The starting design was a 63-residue minibinder directed at a eumetazoan trafficking protein particle complex subunit. All structures and binding changes described here came from a computational model assessing predicted interfaces, and none was measured.

Target sequence: MALSVAVVGKDNEPLYVHTSSPDTDLKFHYIIHTCLDVIEEKTSSLTKSTQDPRELYLGLLYPTEDYKVYGYVTNTKIKFVIVVDSGNATLRDNDIRMMFRKVHSAYVAMVSNPFYNHGDPIKSTMFQKAVDTLMVTDGP

Starting binder sequence: SSEEERKIAEIKLKKYETYYKDFKKEKYEDFIKNHPEFKGFSKEQIEAMLLWIIKFYKKLLNQ

Predicted complex (target, then binder):
Amino acid sequence: MALSVAVVGKDNEPLYVHTSSPDTDLKFHYIIHTCLDVIEEKTSSLTKSTQDPRELYLGLLYPTEDYKVYGYVTNTKIKFVIVVDSGNATLRDNDIRMMFRKVHSAYVAMVSNPFYNHGDPIKSTMFQKAVDTLMVTDGP
Amino acid sequence: SSEEERKIAEIKLKKYETYYKDFKKEKYEDFIKNHPEFKGFSKEQIEAMLLWIIKFYKKLLNQ
């Protein structure tokens, strides 16, 4: 499950940031902000020409000792970032893909609201609930 | 409620505005000493990140 989930606009404006703990809030904000440069490199790199051009999932952006950071970019250039614990052996690449599909589906539902202005922070309760299903929970 | 959500955002905004105020007032080395949670981040990384976070919460509160 995720330690942090973020949505970033096409102009790199922050639209949504969720972290699992107030003690790590700053760290995950920093990780998310830092990964935007990596996303830009991946989306602009010609060395990726063998990838399916319709593939939205960028995969692992970078690992750290403690975290793995994954990226996803919509056709409208909205970016999603998911941060997971690097020691979580149960999360497979396909699990991360499914997590991004949930975020993308929730995002599409949220932006369908005619009162949502593009570029505004996401305040939708339904979107928040969808993200909550992806987050780490305290064990029993 | 939307009032509770607004209060949480105000607390977060104040937190990061305080970091930024200290960051601009203090020398980088002193800022890191006073705020060890920023260890390992360059001066440029801290400034860019704090402004980005502050922009988010300011916009969230204006809606």
């Amino acid at each position: 499950m995720a330690l942090s989930v973020a949505v970033v606009g096409k102009d790199n404006e922050p639209l949504y940031v969720h972290t699992s703990s107030p003690d790590t809030d700053l760290k995950f904000h920093y990780i998310i902000h830092t990964c935007l440069d990596v996303i830009e490199e991946k989306t602009s790199s010609l060395t990726k020409s063998t990838q399916d051009p319709r593939e939205l999932y960028l995969g692992l952006l970078y690992p750290t000792e403690d975290y793995k950071v994954y990226g996803y970019v919509t056709n409208t250039k909205i970016k999603f970032v998911i941060v997971v614990d690097s020691g979580n052996a149960t999360l497979r690449d396909n699990d991360i893909r499914m997590m991004f599909r949930k975020v993308h589906s929730a995002y599409v539902a949220m932006v369908s609201n005619p009162f949502y202005n593009h570029g505004d922070p996401i305040k939708s309760t339904m979107f928040q609930k969808a993200v909550d299903t992806l987050m780490v929970t305290d064990g029993p | 409620s939307s009032e509770e959500e607004r209060k949480i955002a105000e607390i977060k905004l104040k937190k990061y505005e305080t970091y930024y105020k200290d960051f601009k007032k203090e020398k980088y080395e002193d800022f890191i000493k006073n705020h060890p949670e920023f260890k390992g981040f360059s001066k440029e990384q801290i400034e860019a990140m704090l402004l980005w976070i502050i922009k988010f919460y300011k916009k969230l509160l204006n809606q």

The binder's third helix made most of the contacts, laying M49, W52 and I53 against the target helix that carries H29, Y30 and H33, while F56, K59 and L60 reached neighbouring strand and loop residues. From the binder's first helix, K15 and Y16 engaged target D25, and binder loop residues E37, F38 and F41 covered target L26 and Y30. Each round made one binder mutation in the best design so far, called the parent sequence, and was compared with it.

The first round tested F56V in the third helix, where phenylalanine lay against target P14, L15, Y16 and P121. Predicted binding was greatly reduced, and the mutation was dropped. The model could not place the binder with confidence, probably because valine was too short to fill the space occupied by the ring.

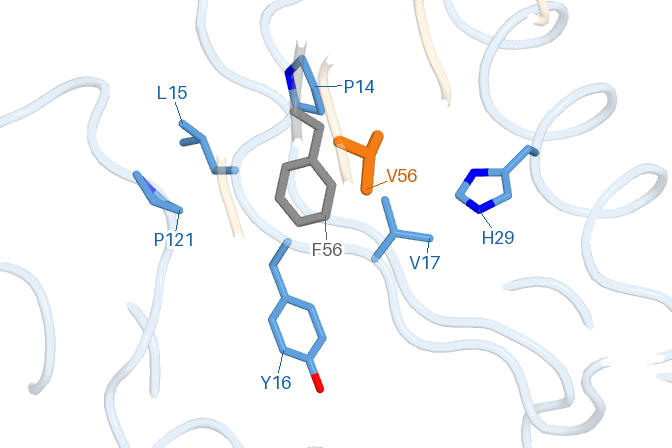
F56V near target P14, L15, Y16 and P121, with the old side chain gray, the new one orange and target residues blue. The close-ups each come from a single predicted structure, whose polar contacts are dashed; some don't hold up in repeat predictions, and the text doesn't count them.

K59R, near the end of the same helix, replaced a lysine that hydrogen-bonded to the backbone of target G119 and rested on target P121. Predicted binding improved, and R59 entered the parent sequence. Arginine kept both interactions, and binder Y16 settled against target D25, although binder F56 left target P121. The broad guanidinium group may have suited this loop better, but the contacts did not clearly explain the gain.

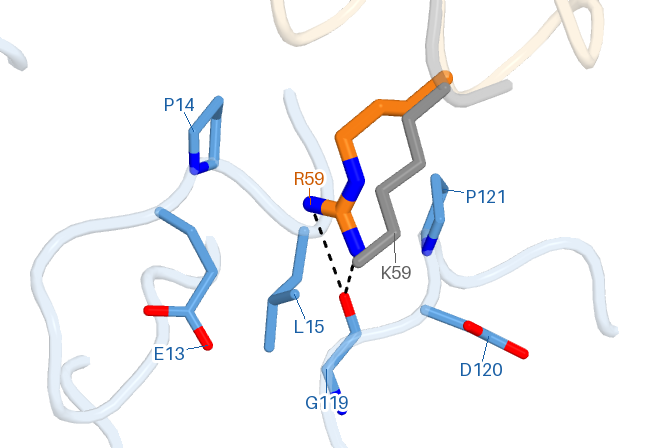
K59R beside target G119, D120 and P121.

Binder M49, which lay among target L26, Y30 and H33, was next changed by M49W. This was predicted to impair binding and was not kept. Tryptophan also reached target H29, and binder Y16 and Q45 formed new hydrogen bonds, but binder K15 and Y16 both lost their hold on target D25. The rigid ring may have displaced the first helix.

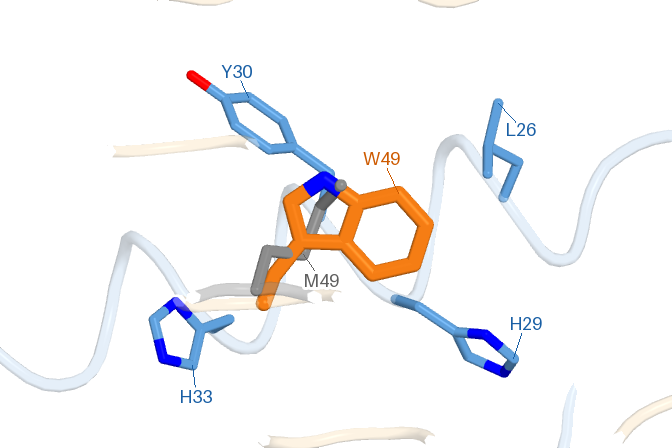
M49W among target L26, H29, Y30 and H33.

Round four introduced Q45H in the third helix, where glutamine only grazed target Y30. By the model, the variant was more likely to bind, and it became the parent sequence. Histidine lightly touched target Y30, H33, T34 and D37. New contacts also joined binder F41 to target L26, the binder S42 backbone to target Y30, and binder M49 to target H29, suggesting that the surrounding region had seated more closely.

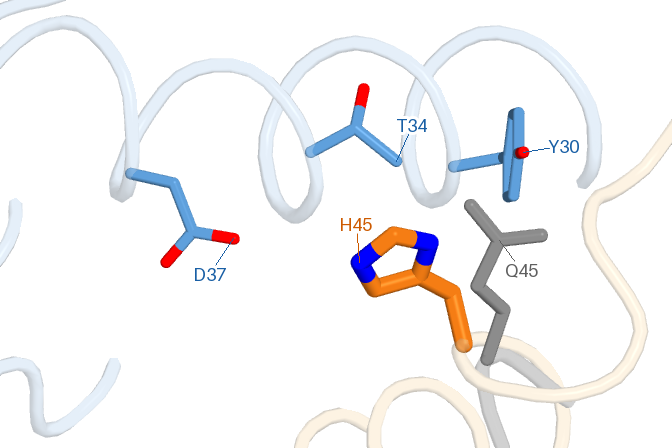
Q45H facing target Y30, T34 and D37.

In the binder loop, F41W enlarged a ring that covered target L26 and Y30. Predicted binding was essentially unchanged, so phenylalanine stayed. Tryptophan touched the same residues, while binder S42 lost its hydrogen bond and binder M49 left target L26. The extra bulk appeared to be tolerated without benefit.

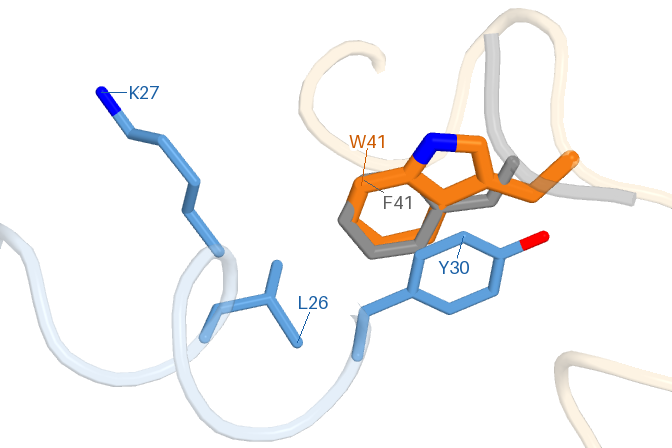
F41W beside target L26, K27 and Y30.

W52Y altered a third-helix tryptophan that contacted target V8, P14, I32, H33 and L36 and hydrogen-bonded to the target N12 backbone. The mutation reduced predicted binding and was discarded. Tyrosine preserved the hydrogen bond but no longer reached target V8 or I32, so the smaller ring probably left this largely hydrophobic pocket underfilled.

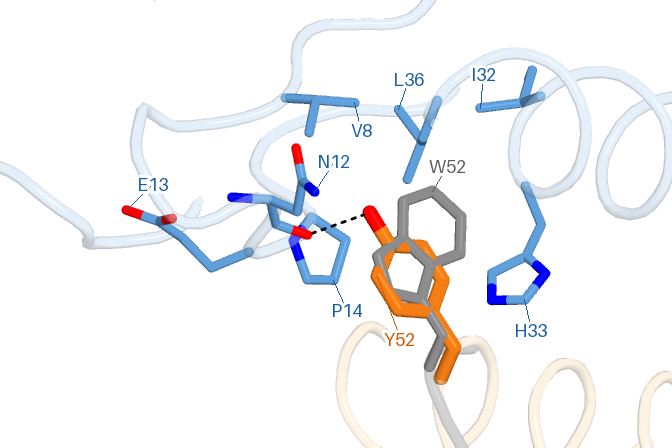
W52Y among target V8, N12, P14, I32, H33 and L36.

Further along that helix, Y57T replaced a tyrosine hydrogen-bonded to target H29. The model rated this variant less likely to bind, and Y57 remained. Threonine made no lasting contact with the target, and the salt bridge from binder K15 to target D25 also disappeared. Its hydroxyl presumably sat too close to the backbone to reach the histidine.

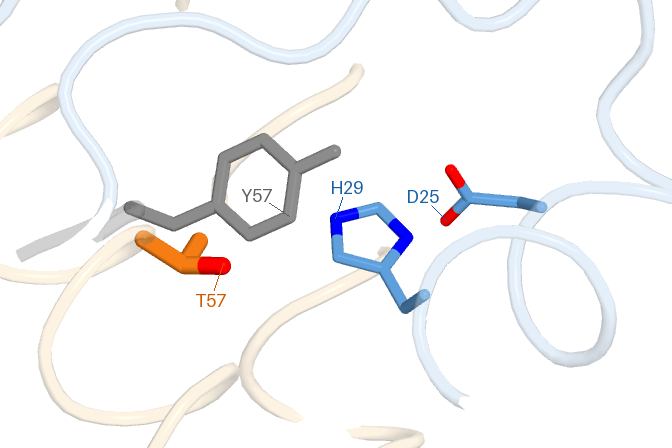
Y57T near target D25 and H29.

Round eight tested Y20F at a first-helix position with no persistent target contact. Predicted binding stayed about level, and the parent sequence was retained. Phenylalanine also stayed clear of the target, consistent with the hydroxyl playing little part in the interface.

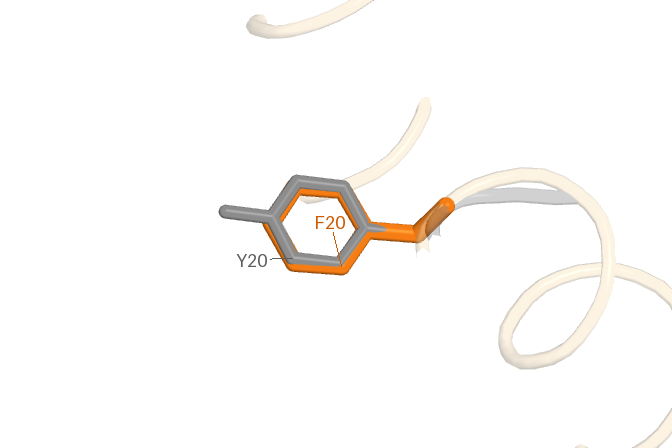
Y20F, with no target residue close enough to be drawn.

F41L returned to the binder loop phenylalanine lying over target L26 and Y30. Predicted binding was reduced, and the mutation was set aside. Leucine touched only Y30, and despite a new hydrogen bond from binder H45 to target H33, the binder lost its K15 salt bridge and S42 hydrogen bond. A shorter, branched side chain may have supported this loop less well.

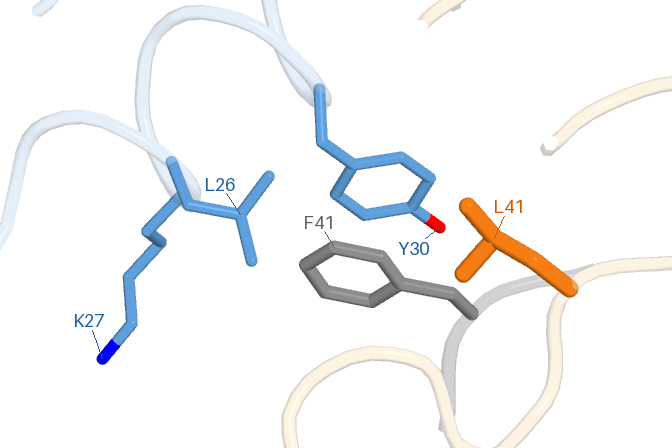
F41L near target L26, K27 and Y30.

I53K put a charged side chain in place of a third-helix isoleucine that rested against target H29. The variant was far less likely to bind, by the model, and was rejected. No reliable arrangement of the complex emerged. Burying a lysine amid the helix's hydrophobic face was the likely cost.

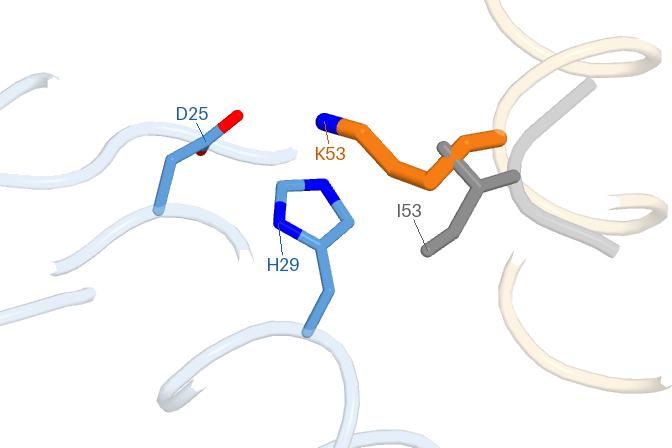
I53K near target D25 and H29.

The next mutation, F38Y, added a hydroxyl to a binder loop ring in contact with target L26. It was predicted to impair binding severely, and F38 was kept. Tyrosine lay against target Y30 instead, and binder E37 and F41 also lost target L26. The hydroxyl may have been hard to accommodate in this nonpolar cluster, shifting the loop off the leucine.

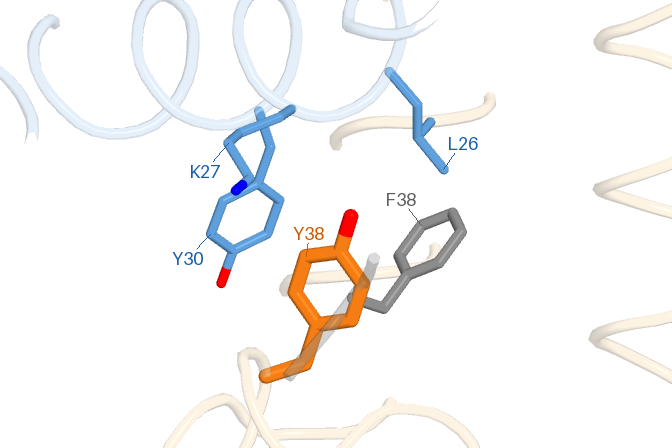
F38Y near target L26, K27 and Y30, with the old binder laid onto the new pose.

Round twelve tried F41R, again replacing the binder ring that spanned target L26 and Y30. Predicted binding showed no clear change, and the parent sequence stood. Arginine contacted only Y30, as leucine had, so losing target L26 could not alone explain the leucine result. Phenylalanine, tryptophan and arginine all offer a flat group, which may have been what suited the neighbouring tyrosine.

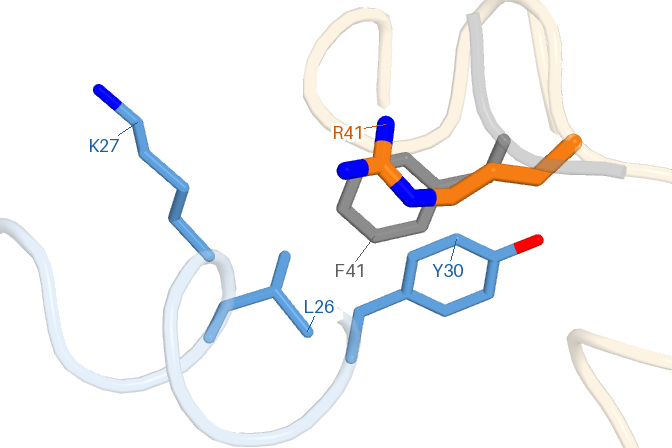
F41R beside target L26, K27 and Y30.

M49R replaced the binder methionine, by then in contact with target L26, H29, Y30 and H33. Predicted binding fell sharply, and the mutation was not adopted. The model found no dependable docking for this variant. Together with M49W, this suggested an enclosed site suited to a flexible, uncharged side chain of moderate size.

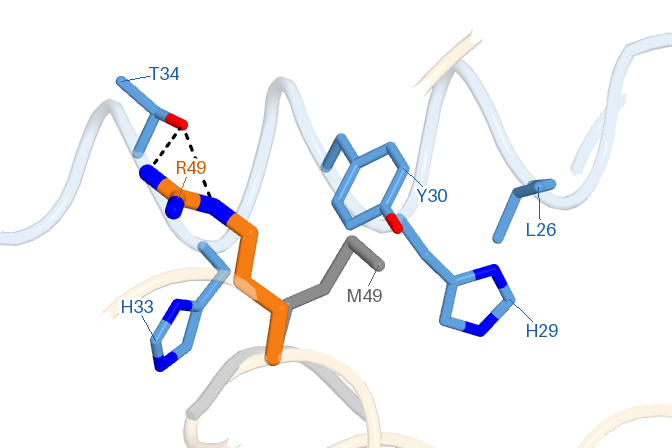
M49R among target L26, H29, Y30, H33 and T34.

In the first helix, Y19R changed a tyrosine that only brushed target L26. This variant was much less likely to bind, according to the model, and was abandoned. Arginine held no stable target contact, and binder Y16, F41 and S42 lost interactions with target H29, L26 and Y30, respectively. The tyrosine may have braced the binder's own fold, since its direct contact seemed too slight to explain the loss.

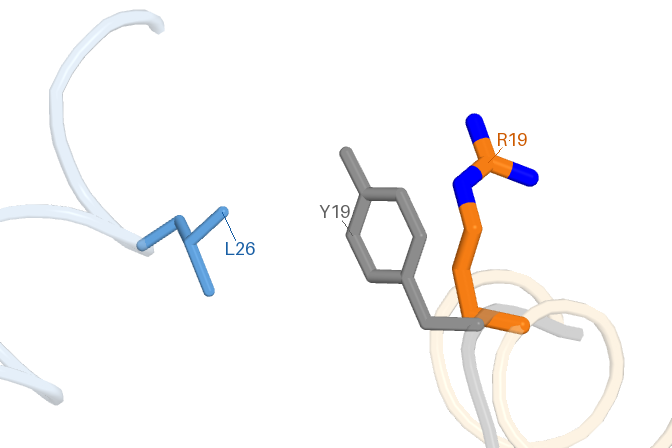
Y19R near target L26.

K12Y, in the same helix, replaced a lysine that by then formed a salt bridge with target D25. The mutation was predicted to improve binding and was carried forward. Tyrosine lay against target T19 and D25, and binder I53 gained contact with target V17. Because binder K15 still paired with the aspartate, the added ring surface probably outweighed the lost charge pair.

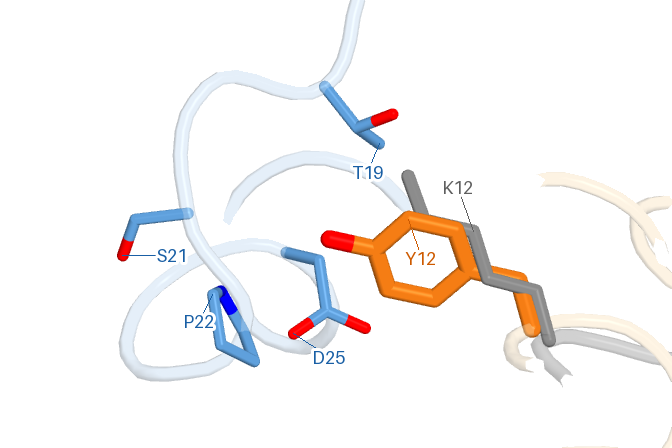
K12Y beside target T19, S21, P22 and D25.

H45V changed the binder histidine, which now rested against target Y30 and T34. Predicted binding was strongly reduced, so H45 stayed. Valine retained only Y30, and supporting contacts from binder Y16, F41 and S42 were lost. Given that histidine had also outperformed glutamine, a polar ring able to reach along the target helix seemed the best fit.

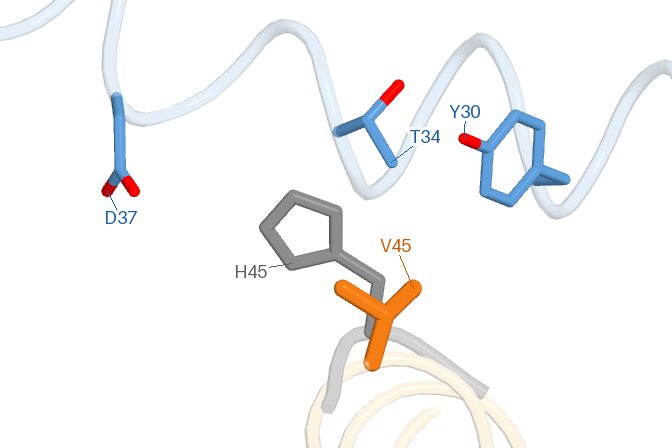
H45V facing target Y30, T34 and D37.

The best design combined K59R, Q45H and K12Y. Its predicted binding was greatly improved over the start, and its interface was modelled with confidence.

Final binder sequence: SSEEERKIAEIYLKKYETYYKDFKKEKYEDFIKNHPEFKGFSKEHIEAMLLWIIKFYKRLLNQ

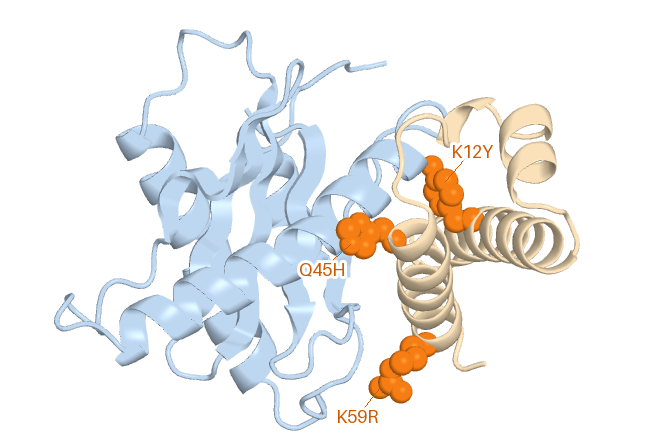
The final complex, with the target pale blue, the binder pale orange and the side chains that differ from the start as orange spheres.

For this target, the predictions favored a hydrophobic third-helix face: binder W52 filling the pocket around target V8, I32 and L36, F56 covering target P14 through V17, and uncharged M49 and I53 against target H29. Around that core, they favored the reach of binder Y57 to target H29, H45 along target Y30 and T34, and R59 at the target G119 to P121 loop. Target D25 was best served by a ring at binder position 12, with binder K15 and Y16 supplying polar partners. Binder F38 against target L26 and Y19 nearby were best left intact, whereas position 41 accepted aromatics or arginine and position 20 did not need its hydroxyl. The predictions argued against smaller side chains at binder positions 45, 52, 56 and 57, positive charge at 19, 49 and 53, tryptophan at 49, leucine at 41 and a hydroxyl at 38.